# An antibody Fv against a putative zinc ribbon protein

The target is a putative zinc ribbon domain-containing protein from Bacilli, possibly just one domain of it. The site spans a helical surface and neighbouring loops.

Target sequence: MAKTPQCQSCGMPMNKPEEFGTEKDGTRSEKFCLKCYENGEWTNPDATFDEFYEISLKGFQESDMSKVGKFFLNKMYTKKFLKKLERWR

Starting Fv: VH: EVQLVESGGGLVKPGGSLRLSCAASGFTFSEAYMHWVRQTPEKRLEWVATINRDGDEKYFPDSVKGRFTISRDNAKNSLYLQMNSLRAEDTAVYYCARDGPSSDEPPYLVMDVWGQGTTVTVSS VL: DIVMTQTPLSLSVTPGQPASISCKSSQRVSRIFGITLLNWYLQKPGQSPQLLIYYASRRASGVPDRFSGSGSGTDFTLKISRVEAEDVGVYYCMQHHRRLSTFGGGTKVEIK

Computed backbone of the complex, before any changes:
């Protein structure tokens, strides 16, 4: 049973290679998406957890996902969910 | 029309307490983060407090932490600032401000609507 | 804490001429998901502050296109391409970093 990897910073599912972030040498990260992780570093290194949560939630809410998908996002994308991810433990 | 109206300012002695109120109308108050910002007699703007939608997360600068508290009553569309152990340097015009809702406009961490302000004077 | 330094402290401008206001921070201003947490507010005489520019370069609703914001890192600029009489007031930048917001000291814009 194959499980789609989730970004260990923002929870975004990563289905395609181009959705993964990059290491310093340009190879793909195994854990973090391209929005969170570039060239071996966080794209948002100064963010507190609360700042990251609010800004990322707004980013997902403004995406092209369906109204139904946004409804489920608002229910599932919680601070408790994010704190289980590797970056925010 | 979006409106914020502050009240409760006045003259108070050092060490005293004062409670400010902000009445909100024209928007869904319960969906917005809210702020208090003060303007000193020297015209400097100083952020004073922030509260999230549900009132369970509150943030303050060190200058007022432990002396001021922020609260909200979403059923009454009201925001409050309780100021204790007041000092002369707390003398200012106090504004309440809306952090914009998560519509396409305005974005988060932006104070898009401000009230008229209420004056607090701390003097012997 | 992050200190926001604005220059000049005041400027007098002939109507129709450009104006430029600098805001420099003591540390890099927070950037989250490509969003720079640096805002500009205008306080006209006798009024409350009003939002002018947010996220460094985005104009608030109803703000004329003669206003533009730019910059990154520690250095930010607000430009008014042609100053009008209604632009008189005090301009403040504001940054947000790790739950704390701080304002610049303000720049007074006057008409000559």
């Amino acid at each position: 049973m194959a499980k789609t990897p989730q970004c260990q910073s923002c929870g975004m599912p990563m289905n395609k290679p181009e959705e993964f972030g990059t290491e310093k040498d340009g190879t793909r990260s195994e854990k973090f998406c391209l929005k969170c992780y570039e060239n071996g570093e966080w794209t948002n290194p100064d963010a507190t957890f609360d700042e990251f949560y609010e800004i990322s939630l707004k980013g997902f809410q403004e995406s092209d996902m369906s109204k139904v998908g946004k409804f489920f996002l608002n229910k599932m994308y919680t601070k408790k969910f994010l704190k289980k991810l590797e970056r925010w433990r | 029309e979006v409106q914020l109206v502050e009240s409760g300012g006045g003259l108070v002695k050092p060490g005293g307490s004062l409670r400010l109120s902000c009445a909100a109308s024209g928007f869904t108050f319960s969906e917005a983060y809210m702020h208090w910002v003060r303007q000193t007699p020297e015209k400097r703007l100083e952020w004073v407090a922030t509260i999230n939608r549900d009132g369970d997360e509150k943030y303050f600068p060190d200058s007022v932490k432990g002396r001021f508290t922020i609260s909200r009553d979403n059923a009454k569309n009201s925001l409050y600032l309780q100021m204790n152990s007041l000092r002369a340097e707390d003398t200012a015009v106090y504004y309440c401000a809306r952090d914009g809702p998560s519509s396409d406009e305005p974005p988060y961490l932006v104070m898009d609507v401000w009230g008229q302000g209420t004056t607090v004077t701390v003097s012997s | 804490d992050i200190v926001m330094t604005q220059t000049p402290l005041s400027l007098s401008v002939t109507p129709g001429q450009p104006a430029s206001i600098s805001c420099k921070s003591s540390q890099r201003v927070s950037r989250i998901f490509g969003i720079t947490l640096l805002n500009w507010y205008l306080q006209k005489p006798g009024q409350s502050p009003q939002l002018l520019i947010y996220y460094a370069s985005r104009r608030a609703s109803g703000v004329p296109d003669r206003f533009s914001g730019s910059g990154s890192g520690t250095d930010f600029t607000l430009k008014i391409s042609r100053v009008e009489a209604e632009d008189v007031g005090v301009y403040y930048c504001m940054q947000h970093h790790r739950r704390l917001s701080t304002f610049g000291g303000g720049t007074k814009v006057e008409i000559k």

All structures and outcomes here are computed predictions, not laboratory measurements. Binder residues are marked VH or VL and numbered sequentially along each chain; unmarked residues are the target's. Each round mutates the working design, the best so far, and its mutations carry forward only where stated.

## The CDR3 loops and their neighbours

Round 1 puts glutamate in place of VH Pro107, which rests against target Lys58, and leucine in place of VL Arg98, which grazes Asp46 and Glu51. With these mutations, predicted binding is weaker than for the working design. No reliable pose emerges to show why.

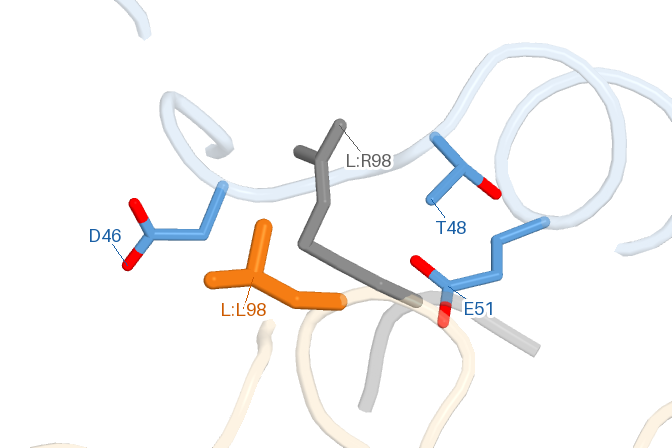
Leucine (orange) in place of VL Arg98 (gray), with target Asp46, Thr48 and Glu51 (blue). Here and below, any dashes link polar atoms that lie close in one sampled model; the text follows the consensus of the predictions, so the two can differ.

Round 2 tries aspartate in place of VH Ser102, which brushes target Lys58, and glutamate in place of VH Tyr108, which lies against Glu54 and Ile55. Predicted binding suffers. The pose is uncertain, but an acid beside Glu54 may be repelled.

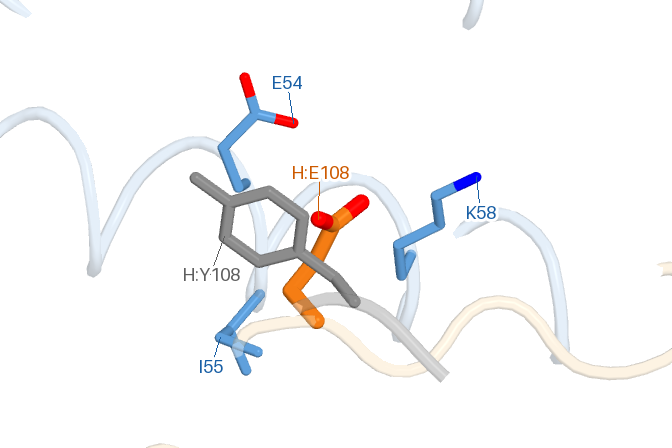
Glutamate in place of VH Tyr108, with target Glu54, Ile55 and Lys58.

Round 3 uses aspartate in place of VH Glu57, near the like-charged target Asp50, and lysine in place of VH Tyr59, which just reaches Asp50. The variant is predicted to be neither stronger nor weaker. The shorter acid still sits near Asp50, the lysine finds no steady partner, and VH Pro107 loses its packing against Lys58.

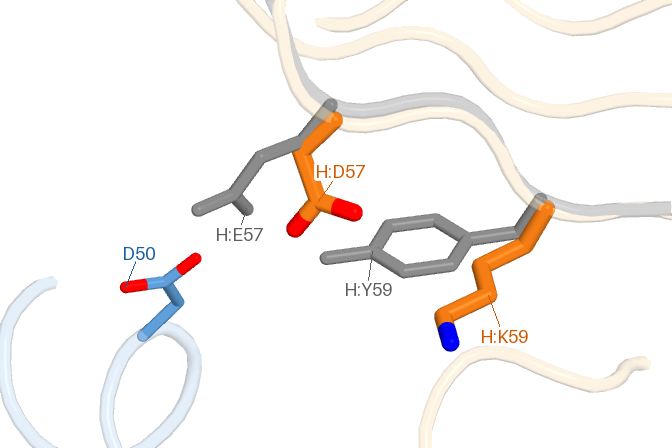
Aspartate in place of VH Glu57 and lysine in place of VH Tyr59, with target Asp50 and the old binder overlaid on the new pose.

Round 4 puts leucine in place of VL Phe33, nestled among target Cys10, Lys35, Cys36, Phe52 and Ser56, and proline in place of VL Arg98, which skims Asp46 and Glu51. This yields a binder expected to grip less firmly. Its placement is unclear; lost ring packing or a constrained backbone could be responsible.

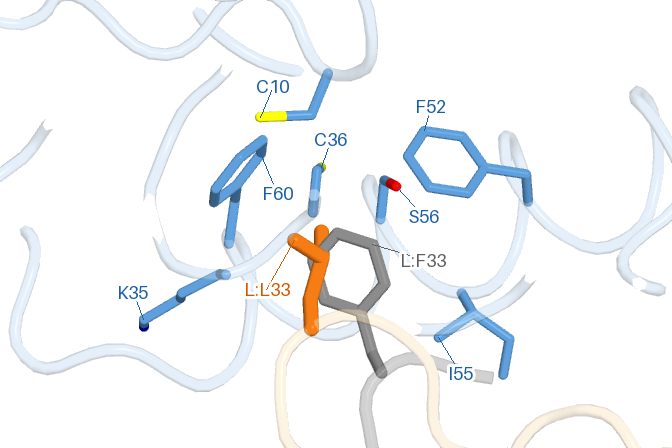
Leucine in place of VL Phe33, with target Cys10, Lys35, Cys36 and Phe52.

Round 5 pairs glycine in place of VH Ser102, lightly touching target Lys58, with tryptophan in place of VH Tyr108, packed against Glu54 and Ile55. With both present, modelled binding is weaker. Without a dependable pose, excess bulk or a looser loop are only guesses.

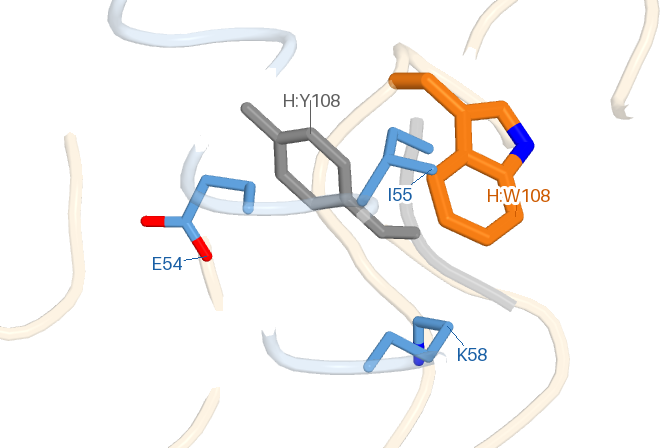
Tryptophan in place of VH Tyr108, overlaid on the earlier pose, with target Glu54, Ile55 and Lys58.

Round 6 tries asparagine in place of VH Tyr33 and phenylalanine in place of VH Tyr108. Both tyrosines contact target Glu54, and the latter also meets Ile55. Computed binding declines. The pose is unresolved, though either tyrosine may supply packing or polarity that its replacement lacks.

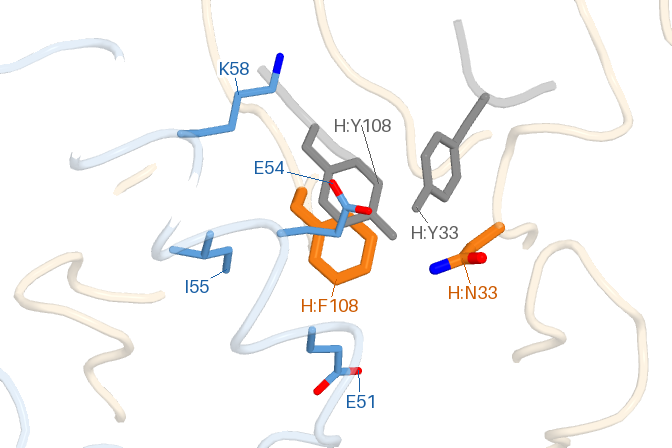
Phenylalanine in place of VH Tyr108 and asparagine in place of VH Tyr33, with target Glu54 and Ile55.

## The acidic stretch from target Asp46 to Glu51

Round 7 introduces alanine in place of VH Pro107, which leans on target Lys58, and arginine in place of VL His97, which leans on Asp46. The variant is predicted to bind about as well as the working design. Arginine adds a salt bridge to Asp46. Alanine scarcely reaches Lys58, which gains a backbone hydrogen bond from VH Pro106 and packing from VL Tyr55. Gains and losses may cancel.

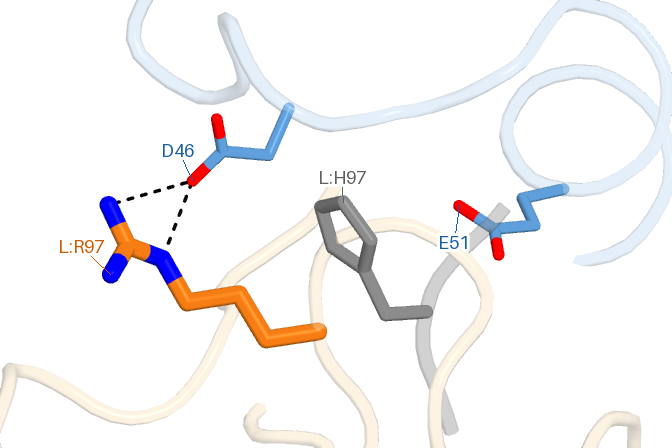
Arginine in place of VL His97, with target Asp46 and Glu51.

Round 8 puts asparagine in place of VH Tyr59, which grazes target Asp50, and leucine in place of VL Arg99, which has a backbone hydrogen bond with Glu51. The resulting binder has a looser predicted grip. No clear pose emerges, but losing positive charge near these acids could hurt.

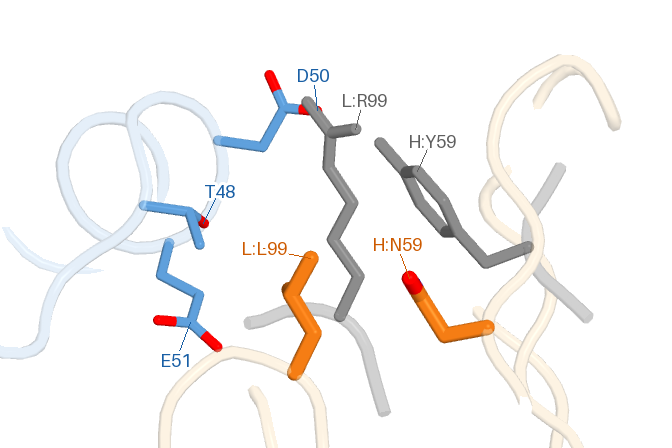
Leucine in place of VL Arg99 and asparagine in place of VH Tyr59, with target Thr48, Asp50 and Glu51.

Round 9 alters the same contacts, with phenylalanine in place of VH Tyr59 and glutamate in place of VL Arg99. With this pair, predicted binding is weaker. The geometry is uncertain, although charge reversal plausibly brings repulsion from target Asp50 and Glu51.

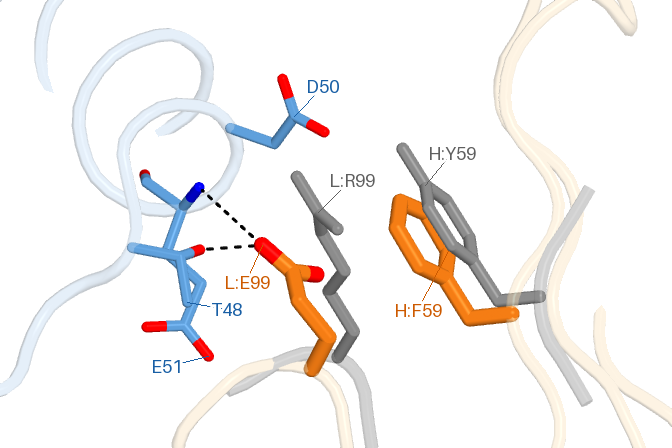
Glutamate in place of VL Arg99 and phenylalanine in place of VH Tyr59, with target Thr48, Asp50 and Glu51.

Round 10 combines glutamate in place of VL Arg31, which brushes target Thr43 and Asn44, with phenylalanine in place of VL Arg99, the backbone partner of Glu51. Modelled binding suffers. The complex cannot be placed reliably; removing both positive charges may suit this acidic surface poorly.

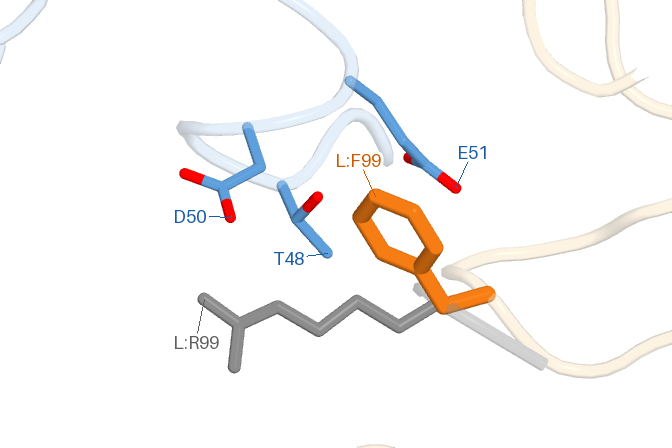
Phenylalanine in place of VL Arg99, with target Thr48, Asp50 and Glu51.

Round 11 brings isoleucine in place of VH Met111, which has no lasting target contact, and arginine in place of VL His97, which rests on target Asp46. The variant is the stronger predicted binder and becomes the working design. Arginine again keeps the packing and adds a salt bridge to Asp46, while isoleucine makes no steady contact. Since round 7 forms this bridge without a gain, the accompanying mutation seems to matter.

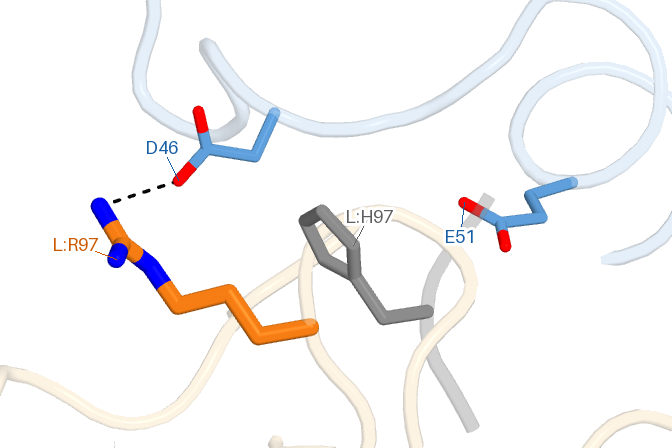
Arginine in place of VL His97, with target Asp46 and Glu51.

## VL CDR1 and the helical surface

Round 12 puts tyrosine in place of VH Ser103, which skims target Lys58 and Gln61, and threonine in place of VL Ile32, now packed against Ala47, Glu51, Phe52 and Ile55. This yields a binder predicted to grip far less firmly. No trustworthy pose results, but a hydroxyl may be unwelcome beside Phe52 and Ile55, or the tyrosine too bulky.

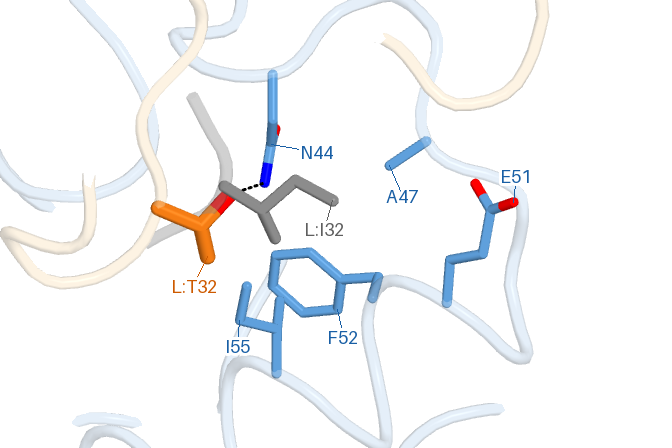
Threonine in place of VL Ile32, with target Ala47, Glu51, Phe52 and Ile55.

Round 13 tries valine in place of VL Ile32, in that same patch, and glutamine in place of VH Glu105, which forms a salt bridge with target Lys58 near the like-charged Glu62. With these mutations, computed binding is weaker. The pose is doubtful; reduced packing or the loss of that bridge could explain the drop.

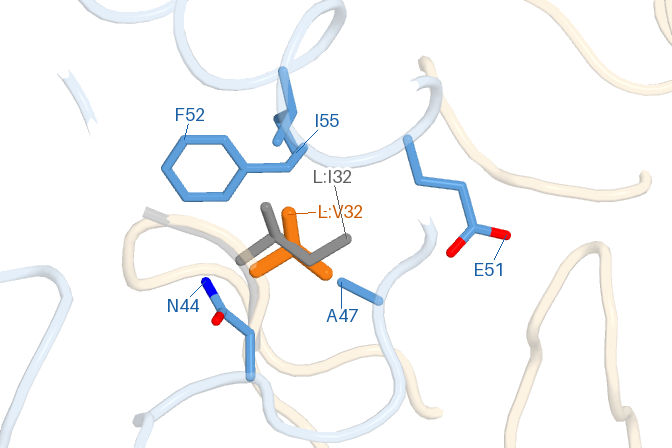
Valine in place of VL Ile32, with target Ala47, Glu51, Phe52 and Ile55.

Round 14 uses asparagine in place of VL Phe33, now against target Cys10, Lys35, Ser56, Gly59 and Phe60, and tryptophan in place of VL Leu37, which just reaches Ile55. Predicted binding declines. With no settled pose, a buried amide and a crowding tryptophan both remain possible causes.

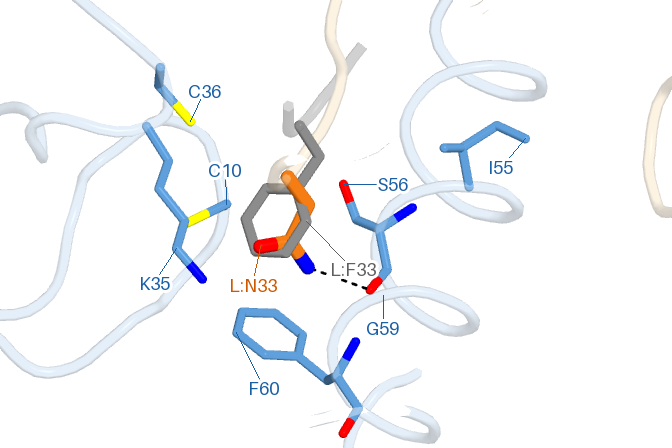
Asparagine in place of VL Phe33, with target Cys10, Lys35, Ser56 and Phe60.

Round 15 puts threonine in place of VL Phe33, in that same pocket, and asparagine in place of VH Leu109, which contacts target Glu51 and Ile55. The variant is the stronger modelled binder, and both mutations carry forward. Threonine sits against Cys10, Phe52, Ser56 and Phe60 and hydrogen bonds to Ser56; asparagine retains leucine's contacts and hydrogen bonds to Glu51. Both polar groups find partners, which probably helps. Elsewhere, VL Arg28 gains a salt bridge with Glu38 and VL Arg31 gains backbone hydrogen bonding with Thr43, while VH Pro107 stops packing against Lys58.

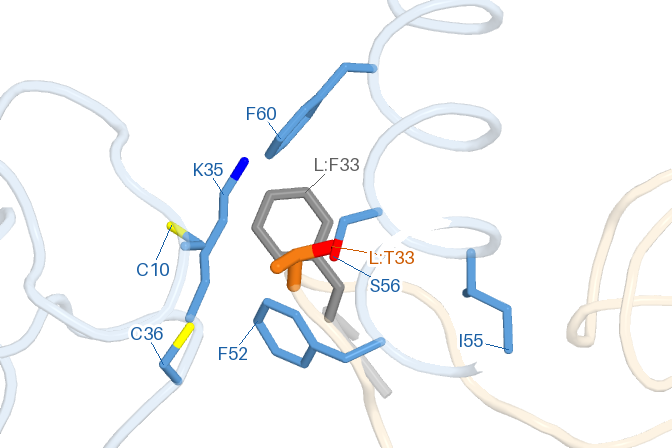
Threonine in place of VL Phe33, with target Cys10, Phe52, Ser56 and Phe60.

Round 16 pairs arginine in place of VL Tyr54, a framework residue without steady target contact, with lysine in place of VL Arg58, which lies against target Glu62 in a salt bridge. The resulting binder is expected to grip about as firmly. Both new residues bridge to Glu62, and VH Pro106 meets Glu54, but the packing against Glu62 disappears, perhaps offsetting these gains.

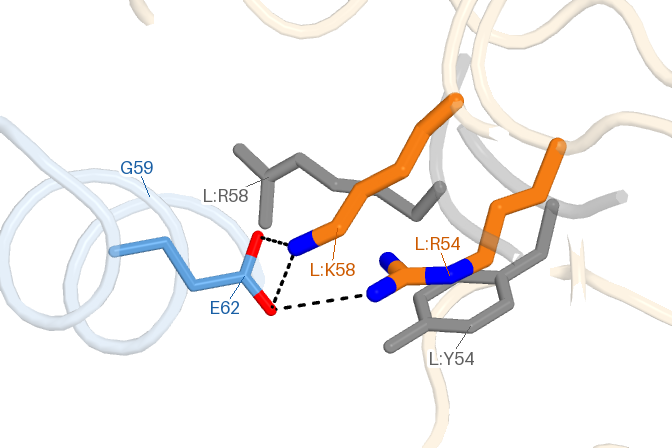
Lysine in place of VL Arg58 and arginine in place of VL Tyr54, with target Gly59 and Glu62.

Round 17 tries leucine in place of VL Ile32, now against target Asn44, Phe52 and Ile55, and tryptophan in place of VL Gly34, which grazes Lys35. With both present, predicted binding is far weaker. No credible pose emerges; altered branching or bulk replacing glycine may distort the loop.

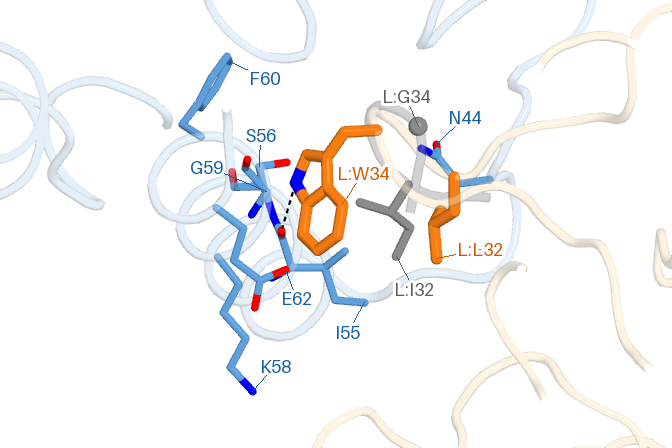
Leucine in place of VL Ile32 and tryptophan in place of VL Gly34, with target Asn44, Ile55 and Gly59.

Round 18 puts isoleucine in place of VL Thr33, which contacts target Cys10, Phe52 and Phe60 and hydrogen bonds to Ser56, and lysine in place of VL Arg99, now resting on Thr48. Predicted binding improves greatly, and both mutations are kept. Isoleucine fits against Cys10, Lys35, Ser56, Gly59 and Phe60, while lysine preserves the charge and the Thr48 contact. New packing joins VL Arg28 to Thr43, VL Ile32 to Ser56 and VL Ile35 to Lys58, though VL Arg97 loses its packing against Asp46. A snugger VL CDR1 may outweigh the lost hydrogen bond, but neither mutation is tested alone.

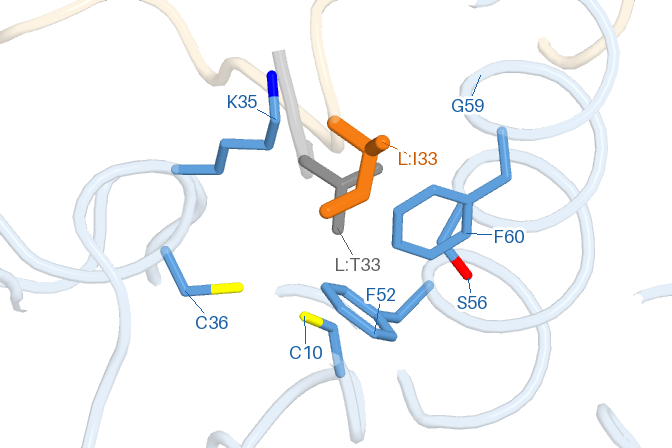
Isoleucine in place of VL Thr33, with target Cys10, Lys35, Ser56, Gly59 and Phe60.

## The whole interface

The best design comes from round 18 and is predicted to bind far more strongly than the start. It carries VH Asn109, VH Ile111, VL Ile33, VL Arg97 and VL Lys99.

Final Fv: VH: EVQLVESGGGLVKPGGSLRLSCAASGFTFSEAYMHWVRQTPEKRLEWVATINRDGDEKYFPDSVKGRFTISRDNAKNSLYLQMNSLRAEDTAVYYCARDGPSSDEPPYNVIDVWGQGTTVTVSS VL: DIVMTQTPLSLSVTPGQPASISCKSSQRVSRIIGITLLNWYLQKPGQSPQLLIYYASRRASGVPDRFSGSGSGTDFTLKISRVEAEDVGVYYCMQHRRKLSTFGGGTKVEIK

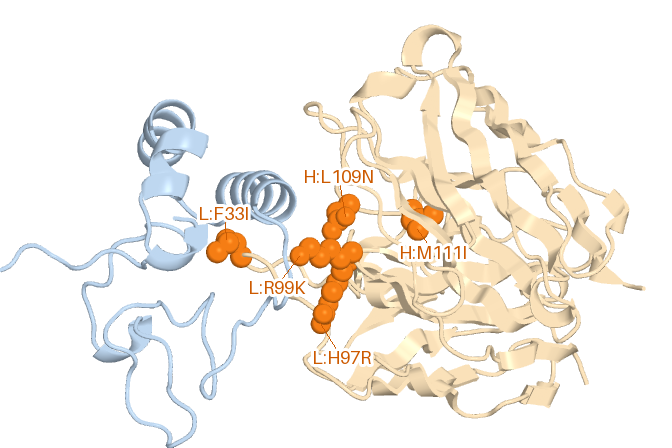
The final complex, with the target pale blue, the binder pale orange and side chains that differ from the start as orange spheres.

The predictions favor a hydrophobic VL CDR1, with VL Ile32 against target Phe52 and Ile55 and a beta-branched side chain at VL position 33, isoleucine in the best design, against Cys10 and Phe60. Alongside, they favor VH Tyr108 over Glu54 and Lys58, and VH Asn109 hydrogen bonding to Glu51.

Around this core they favor positive charge: VL Arg28 and VL Arg31 for target Glu38, VL Arg97 for Asp46, VH Arg53 and VL Arg98 for Glu54, and basic residues at VL position 58 for Glu62 and VL position 99 by Thr48. They disfavor replacing VL Ile32 or VH Tyr108, even conservatively, removing the positive charge at VL position 98 or 99, and adding tryptophan to VL CDR1. Because every mutation comes paired with another, these preferences remain inferences.